Sequence variants of a minibinder against an Acidithiobacillus DUF4926 protein

The target was a DUF4926 domain-containing protein from Acidithiobacillus.

Target sequence: MIQELDTVILVQDYPDRGLVKGELGAVVMVHDGGKAFEVEFVTLAGDTLGVLTLPADEVRPISTRDVPHVRVA

Starting minibinder, 87 residues: SNVTKIPVTDEERRAADKLLEAYKESGEDIGEIEIGKYTLKWKLSPGNILNALVAYKDPKDSTATIAVLFRFNENLDLISERAFRIQ

Predicted starting complex, target first:
Amino acid sequence: MIQELDTVILVQDYPDRGLVKGELGAVVMVHDGGKAFEVEFVTLAGDTLGVLTLPADEVRPISTRDVPHVRVA
Amino acid sequence: SNVTKIPVTDEERRAADKLLEAYKESGEDIGEIEIGKYTLKWKLSPGNILNALVAYKDPKDSTATIAVLFRFNENLDLISERAFRIQ
Repeated sequence: MIQELDTVILVQDYPDRGLVKGELGAVVMVHDGGKAFEVEFVTLAGDTLGVLTLPADEVRPISTRDVPHVRVA
Repeated sequence: SNVTKIPVTDEERRAADKLLEAYKESGEDIGEIEIGKYTLKWKLSPGNILNALVAYKDPKDSTATIAVLFRFNENLDLISERAFRIQ
């Protein structure tokens, strides 16, 4: 179950927000018993890229099988 | 939800100090306590970065939540603080 301060991954693009599938974010707030989340997306330097309210099916938890890579925002 | 970035207050920084006391006392990588109106949560991330959340209901509008994210390095020096009003 995804909880506050967990790291989550975008499963789709949000072009109006300049965010792409695979972005990492931190959960700020859990809504409706886990049906939606407030998620902050940051650069490696800690600058906020955006905060989105996302349905639970539009994020997934980070996995030990994930391979990290970077993009420049 | 509507999310507005807002300034961090000194009261919220003092709540974060109490969170740090609880973190140090518990020794737990993940924890939660409630003090007064505040819900205080922490999670230690890779690289020994302590992520801390201070959350409470907006006293002007109980349908809104104030959430303050703090990050501390391994020496518990503040790296960043950001506050959001979420409704």

All structures and binding outcomes described here were predicted by computer, and none was measured.

The first candidate, S1H, was predicted to be neutral for binding. Ser1, in the loop at the binder's N-terminus, had hydrogen-bonded to the target's His31 and Glu38, and lay against Thr53 with a backbone hydrogen bond. Histidine bonded to and rested on His31 alone. Other contacts shifted too: for example, binder Arg71 gained a salt bridge to target Glu40, while binder Ile86 left target Glu38. The gains and losses may have cancelled. The starting design remained the baseline, meaning the best design so far, on which each new mutation was made.

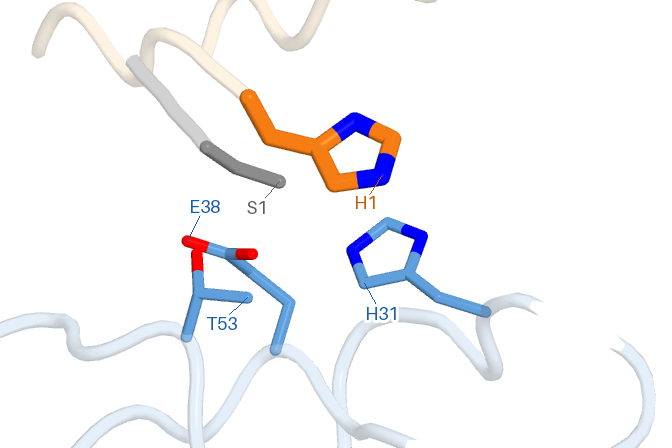
S1H is shown with the old side chain in gray, the new one in orange, and target residues His31, Glu38 and Thr53 in blue. Dashes in these pictures mark polar contacts in a single prediction; the discussion ignores those that don't recur across predictions.

L53I, in the binder's fourth strand, was predicted to impair binding. Leu53 had sat against the target's Glu4 and Leu5, but with isoleucine the binder could not be placed reliably on the target. The two side chains are equal in size and similarly hydrophobic, which suggested a problem of shape, since isoleucine branches right next to the backbone. Leucine stayed.

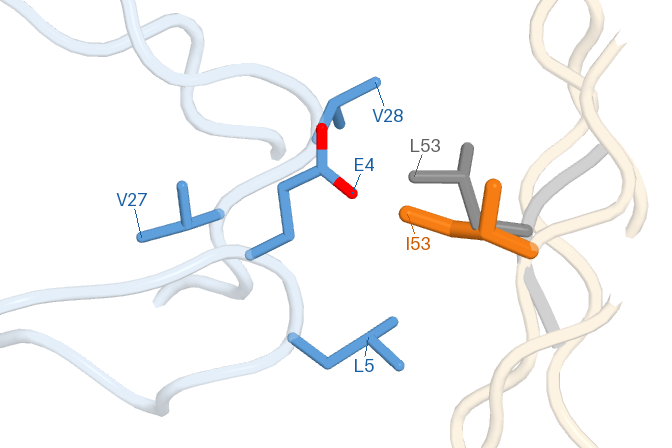
L53I is shown with target residues Glu4, Leu5, Val27 and Val28.

In the sixth strand, R82L was expected to hurt binding. The binder's Arg82 had formed hydrogen bonds to a target loop, at the backbone of Gly46 and at Thr48. A leucine side chain cannot make such bonds, which may explain the loss, although this candidate gave no dependable complex to inspect. The mutation was dropped.

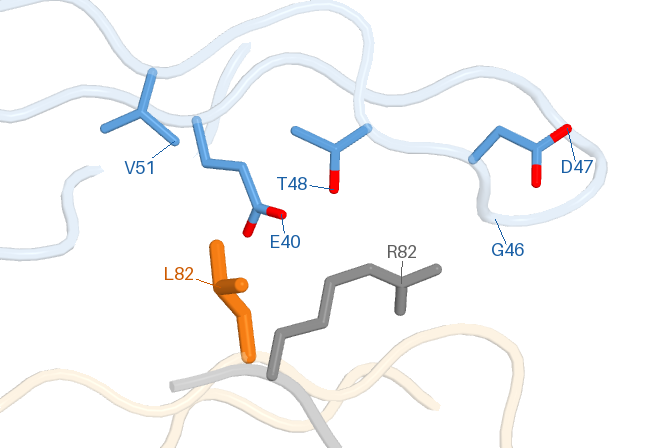
R82L appears beside target residues Glu40, Gly46, Asp47, Thr48 and Val51.

A67E, in the fifth strand, was predicted to be deleterious. The binder's Ala67 had only grazed target Val28, and with glutamate the binding arrangement became uncertain. A longer, charged side chain was probably a poor neighbour for that valine, especially on a target surface that already carried several acidic residues. The baseline kept its alanine.

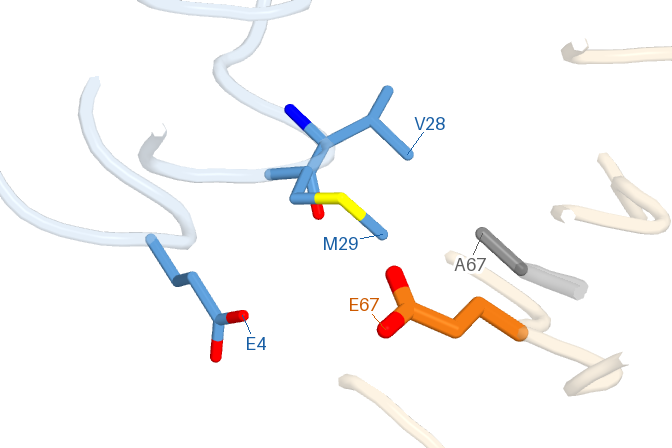
A67E is drawn with target residues Glu4, Val28 and Met29.

The candidate carrying R82Y was predicted to diminish binding. As with leucine at this sixth-strand position, no convincing complex emerged once arginine's bonds to target Gly46 and Thr48 were taken away. Tyrosine can hydrogen-bond, but its bulky, rigid ring may have held the hydroxyl where it was of little use. Arg82 was retained.

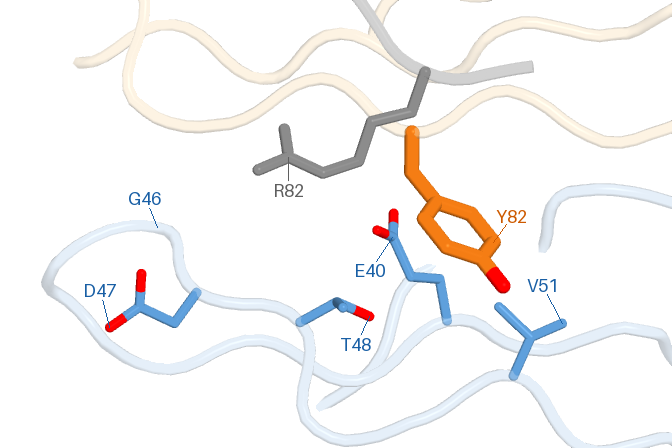
R82Y is shown among target residues Glu40, Gly46, Asp47, Thr48 and Val51.

N51L, in the fourth strand, was predicted to improve binding greatly. The binder's Asn51 had made only glancing contact with target Leu5, whereas leucine settled against both Leu5 and Ala26. It is close to asparagine in size, so the likely benefit came from replacing a polar amide with hydrocarbon beside a nonpolar patch.

Elsewhere, binder Pro46 met target Ile62, and binder Arg71 formed a salt bridge with target Glu40 and lay against Val42. Near the binder's N-terminus, Ser1 lost its packing and backbone bond with target Thr53, and Val3 left target Val51. The same Arg71 contacts had appeared with S1H for no net gain, so they were probably not the whole explanation. The N51L candidate became the baseline.

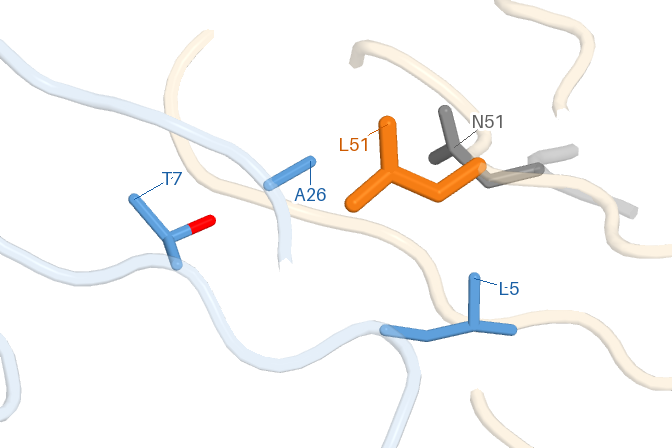
N51L is shown with target residues Leu5, Thr7 and Ala26.

W42G, in the third strand, was predicted to be very harmful. The binder's Trp42 had scarcely reached target Leu5, so its contacts did not explain so large an effect, and the glycine candidate had no trustworthy placement. Removing a large aromatic side chain and loosening the backbone may have destabilized the binder's own sheet. Tryptophan was kept.

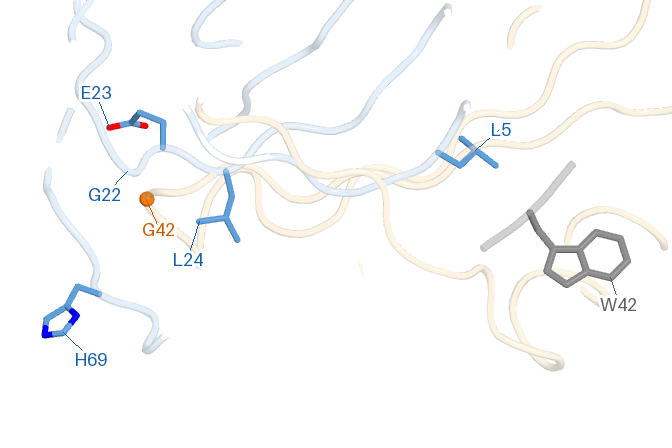
The W42G candidate is laid onto the earlier design's pose, with target residues Leu5, Gly22, Glu23, Leu24 and His69.

Back in the fourth strand, L53M was predicted to be harmless. Leu53 had contacted the target's Glu4 and Leu5, and methionine kept Leu5 while exchanging Glu4 for Val28. That a flexible, unbranched chain was tolerated fitted the idea that isoleucine's shape had been the trouble, although isoleucine had been tried without N51L. With no clear gain, the baseline was unchanged.

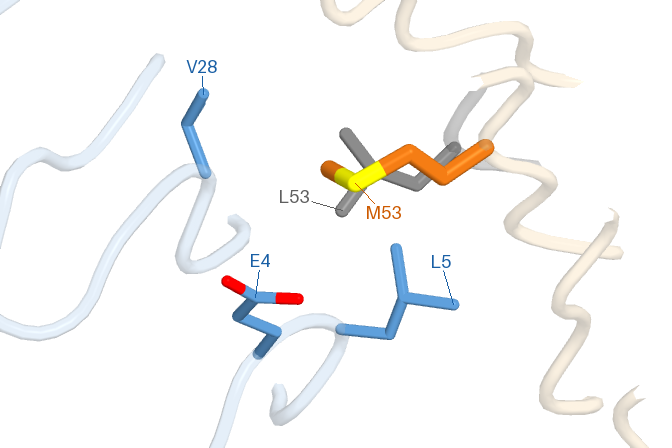
L53M appears with target residues Glu4, Leu5 and Val28.

K5L, in the binder's first strand, was predicted to boost binding. Lys5 had made no consistent contact with the target, and the new leucine just brushed target Val51. A nonpolar side chain plausibly suited that valine better than a charged one, but so light a contact explained the gain only in part. K5L joined N51L in the baseline.

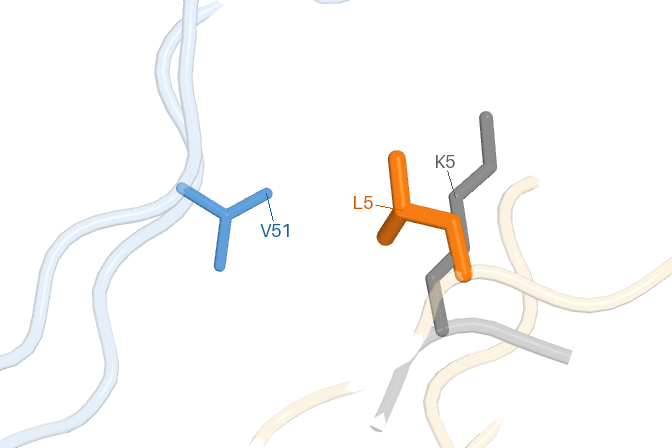
K5L is shown next to target residue Val51.

The L53Y candidate was expected neither to help nor to hurt. Tyrosine preserved this fourth-strand position's contacts with target Glu4 and Leu5, and also reached Val28, hydrogen-bonding to its backbone. Binder Arg82 gained a salt bridge to target Glu40. In exchange, binder Lys41 lost its salt bridge to target Glu4, and binder Leu51 and Leu69 came away from target Ala26 and Glu40, respectively. The ring seemed to fit at its neighbours' expense, and it was not carried forward.

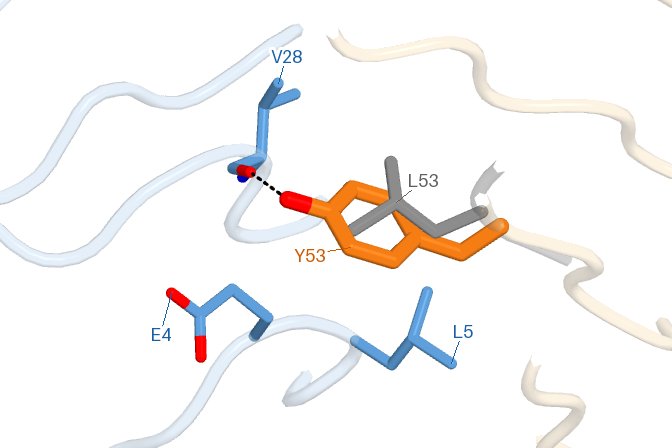
L53Y is drawn with target residues Glu4, Leu5 and Val28.

V3L, in the first strand, was predicted to be neutral. In this baseline the binder's Val3 rested on target Glu38, and the longer leucine extended to Val51 as well. The extra hydrophobic contact brought no evident advantage, for reasons the contacts did not reveal. Valine stayed.

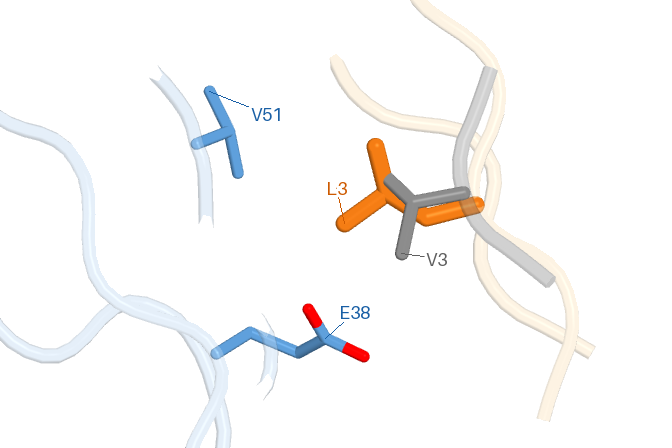
V3L is shown with target residues Glu38 and Val51.

In the sixth strand, R82T was predicted to be harmless. By now the binder's Arg82 lay against target Glu40 and hydrogen-bonded to Thr48. Threonine maintained both interactions and added a hydrogen bond to Glu40. Taken with leucine and tyrosine, this suggested that a well-placed polar group mattered more than positive charge. Those two had been tried on the starting design, however, and the newer baseline may simply have been more forgiving. It kept Arg82.

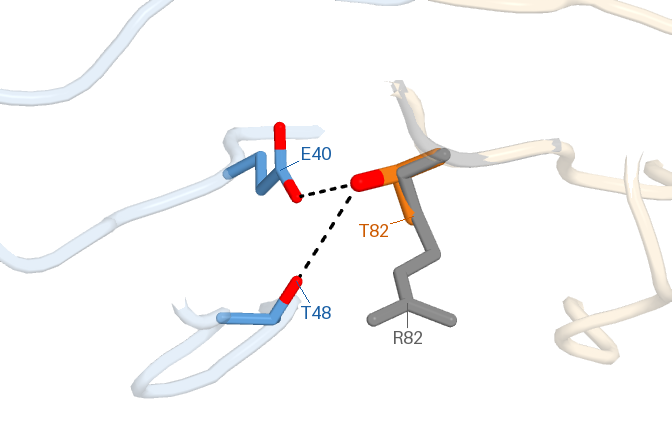
R82T appears beside target residues Glu40 and Thr48.

I86W, farther along the sixth strand, was expected to make little difference to binding. Isoleucine and tryptophan both leaned on target Met29. The larger ring found no new partner, while binder Thr65 lost contact with Met29 and binder Leu69 with target Glu40. Extra bulk apparently offered nothing here, and the mutation was set aside.

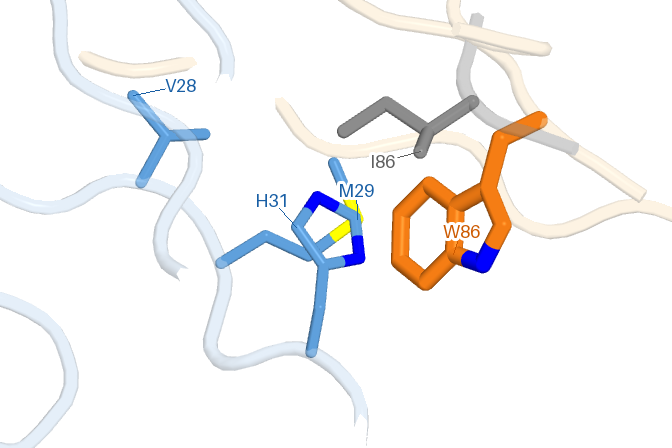
I86W is shown with target residues Val28, Met29 and His31.

F84M, also in the sixth strand, was predicted to be beneficial. The binder's Phe84 had pressed against the target's Val28, Glu40 and Val51, and methionine kept the valines while leaving the glutamate. The binder's own Leu5, introduced earlier, now packed properly against target Val51, though binder Leu53 lost touch with target Glu4. A flexible side chain may have fitted the valines without holding an aromatic ring against an acidic residue. F84M was added to the baseline.

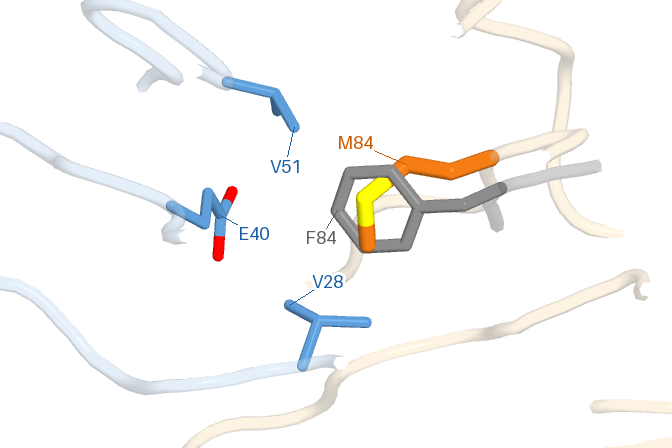
F84M is drawn with target residues Val28, Glu40 and Val51.

K43I, in the third strand, was predicted to impair binding severely. The binder's Lys43 had done two jobs, laying its chain against target Leu5 and pairing its charge with Asp6. Isoleucine kept the packing but could not form the salt bridge. Binder Leu51 also lost target Ala26, and binder Arg71 lost its hydrogen bond to the backbone of target Glu40. The charge pair therefore seemed important, perhaps partly for keeping the rest of the interface aligned. Lysine was retained.

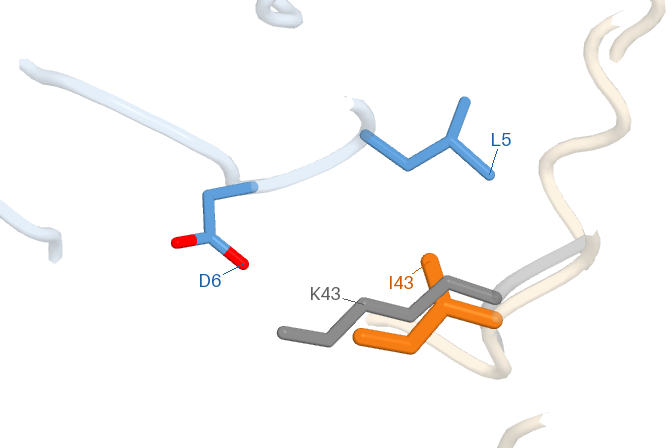
K43I is shown with target residues Leu5 and Asp6.

R71H, in the fifth strand, was expected to hurt binding. The binder's Arg71 had held target Glu40 through a salt bridge and a bond to its backbone, while lying against Val42. Histidine, which is shorter and mostly uncharged at neutral pH, kept only Val42. Among other shifts, binder Leu5 and Leu51 lost their packing on target Val51 and Ala26, respectively, while binder Leu53 regained target Glu4. Losing the hold on Glu40 was the likeliest cause, and the mutation was not kept.

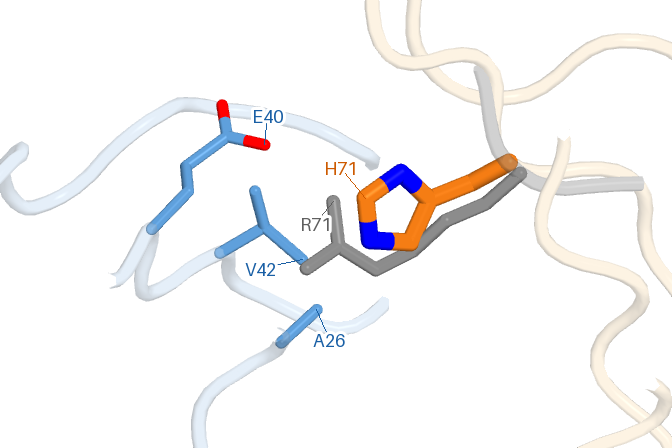
R71H appears with target residues Ala26, Glu40 and Val42.

The best design overall combined K5L, N51L and F84M. Together these mutations were predicted to improve binding greatly over the start, and the interface was modelled with confidence.

Final sequence: SNVTLIPVTDEERRAADKLLEAYKESGEDIGEIEIGKYTLKWKLSPGNILLALVAYKDPKDSTATIAVLFRFNENLDLISERAMRIQ

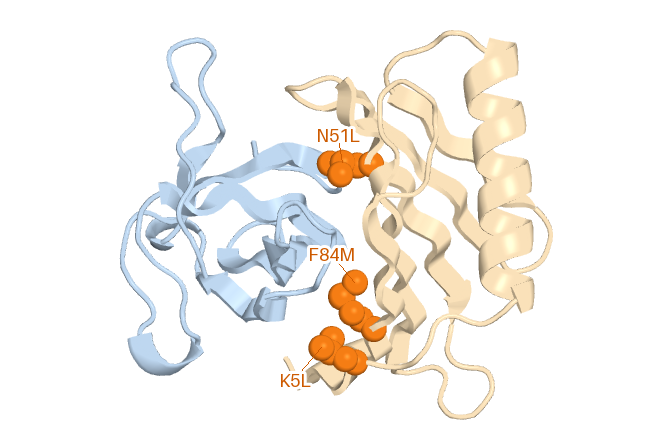
The whole final complex is shown with the target in pale blue, the binder in pale orange, and the side chains that differ from the start as orange spheres.

For this target, the predictions favored a binder whose strands covered the nonpolar patches with aliphatic or flexible hydrophobic side chains. Leucine at binder position 51, against target Leu5 and Ala26, gave the largest gain. Methionine at 84, over target Val28 and Val51, and leucine at 5, beside Val51, each added to it. The predictions also favored long, positively charged side chains facing the target's acids, particularly binder Lys43 at Asp6 and Arg71 at Glu40. Binder Lys41 paired similarly with target Glu4, although it was never mutated.

Other binder positions allowed some choice. In the later baselines, position 53 accepted leucine, methionine or tyrosine, and position 82 accepted arginine or threonine, both of which bonded to target Thr48. Larger side chains at 1, 3 and 86 brought no predicted benefit. The predictions argued most strongly against replacing Lys43 with isoleucine or Trp42 with glycine, even though that tryptophan hardly met the target. They also disfavored histidine at 71 and, at least in the starting design, isoleucine at 53, glutamate at 67, and leucine or tyrosine at 82.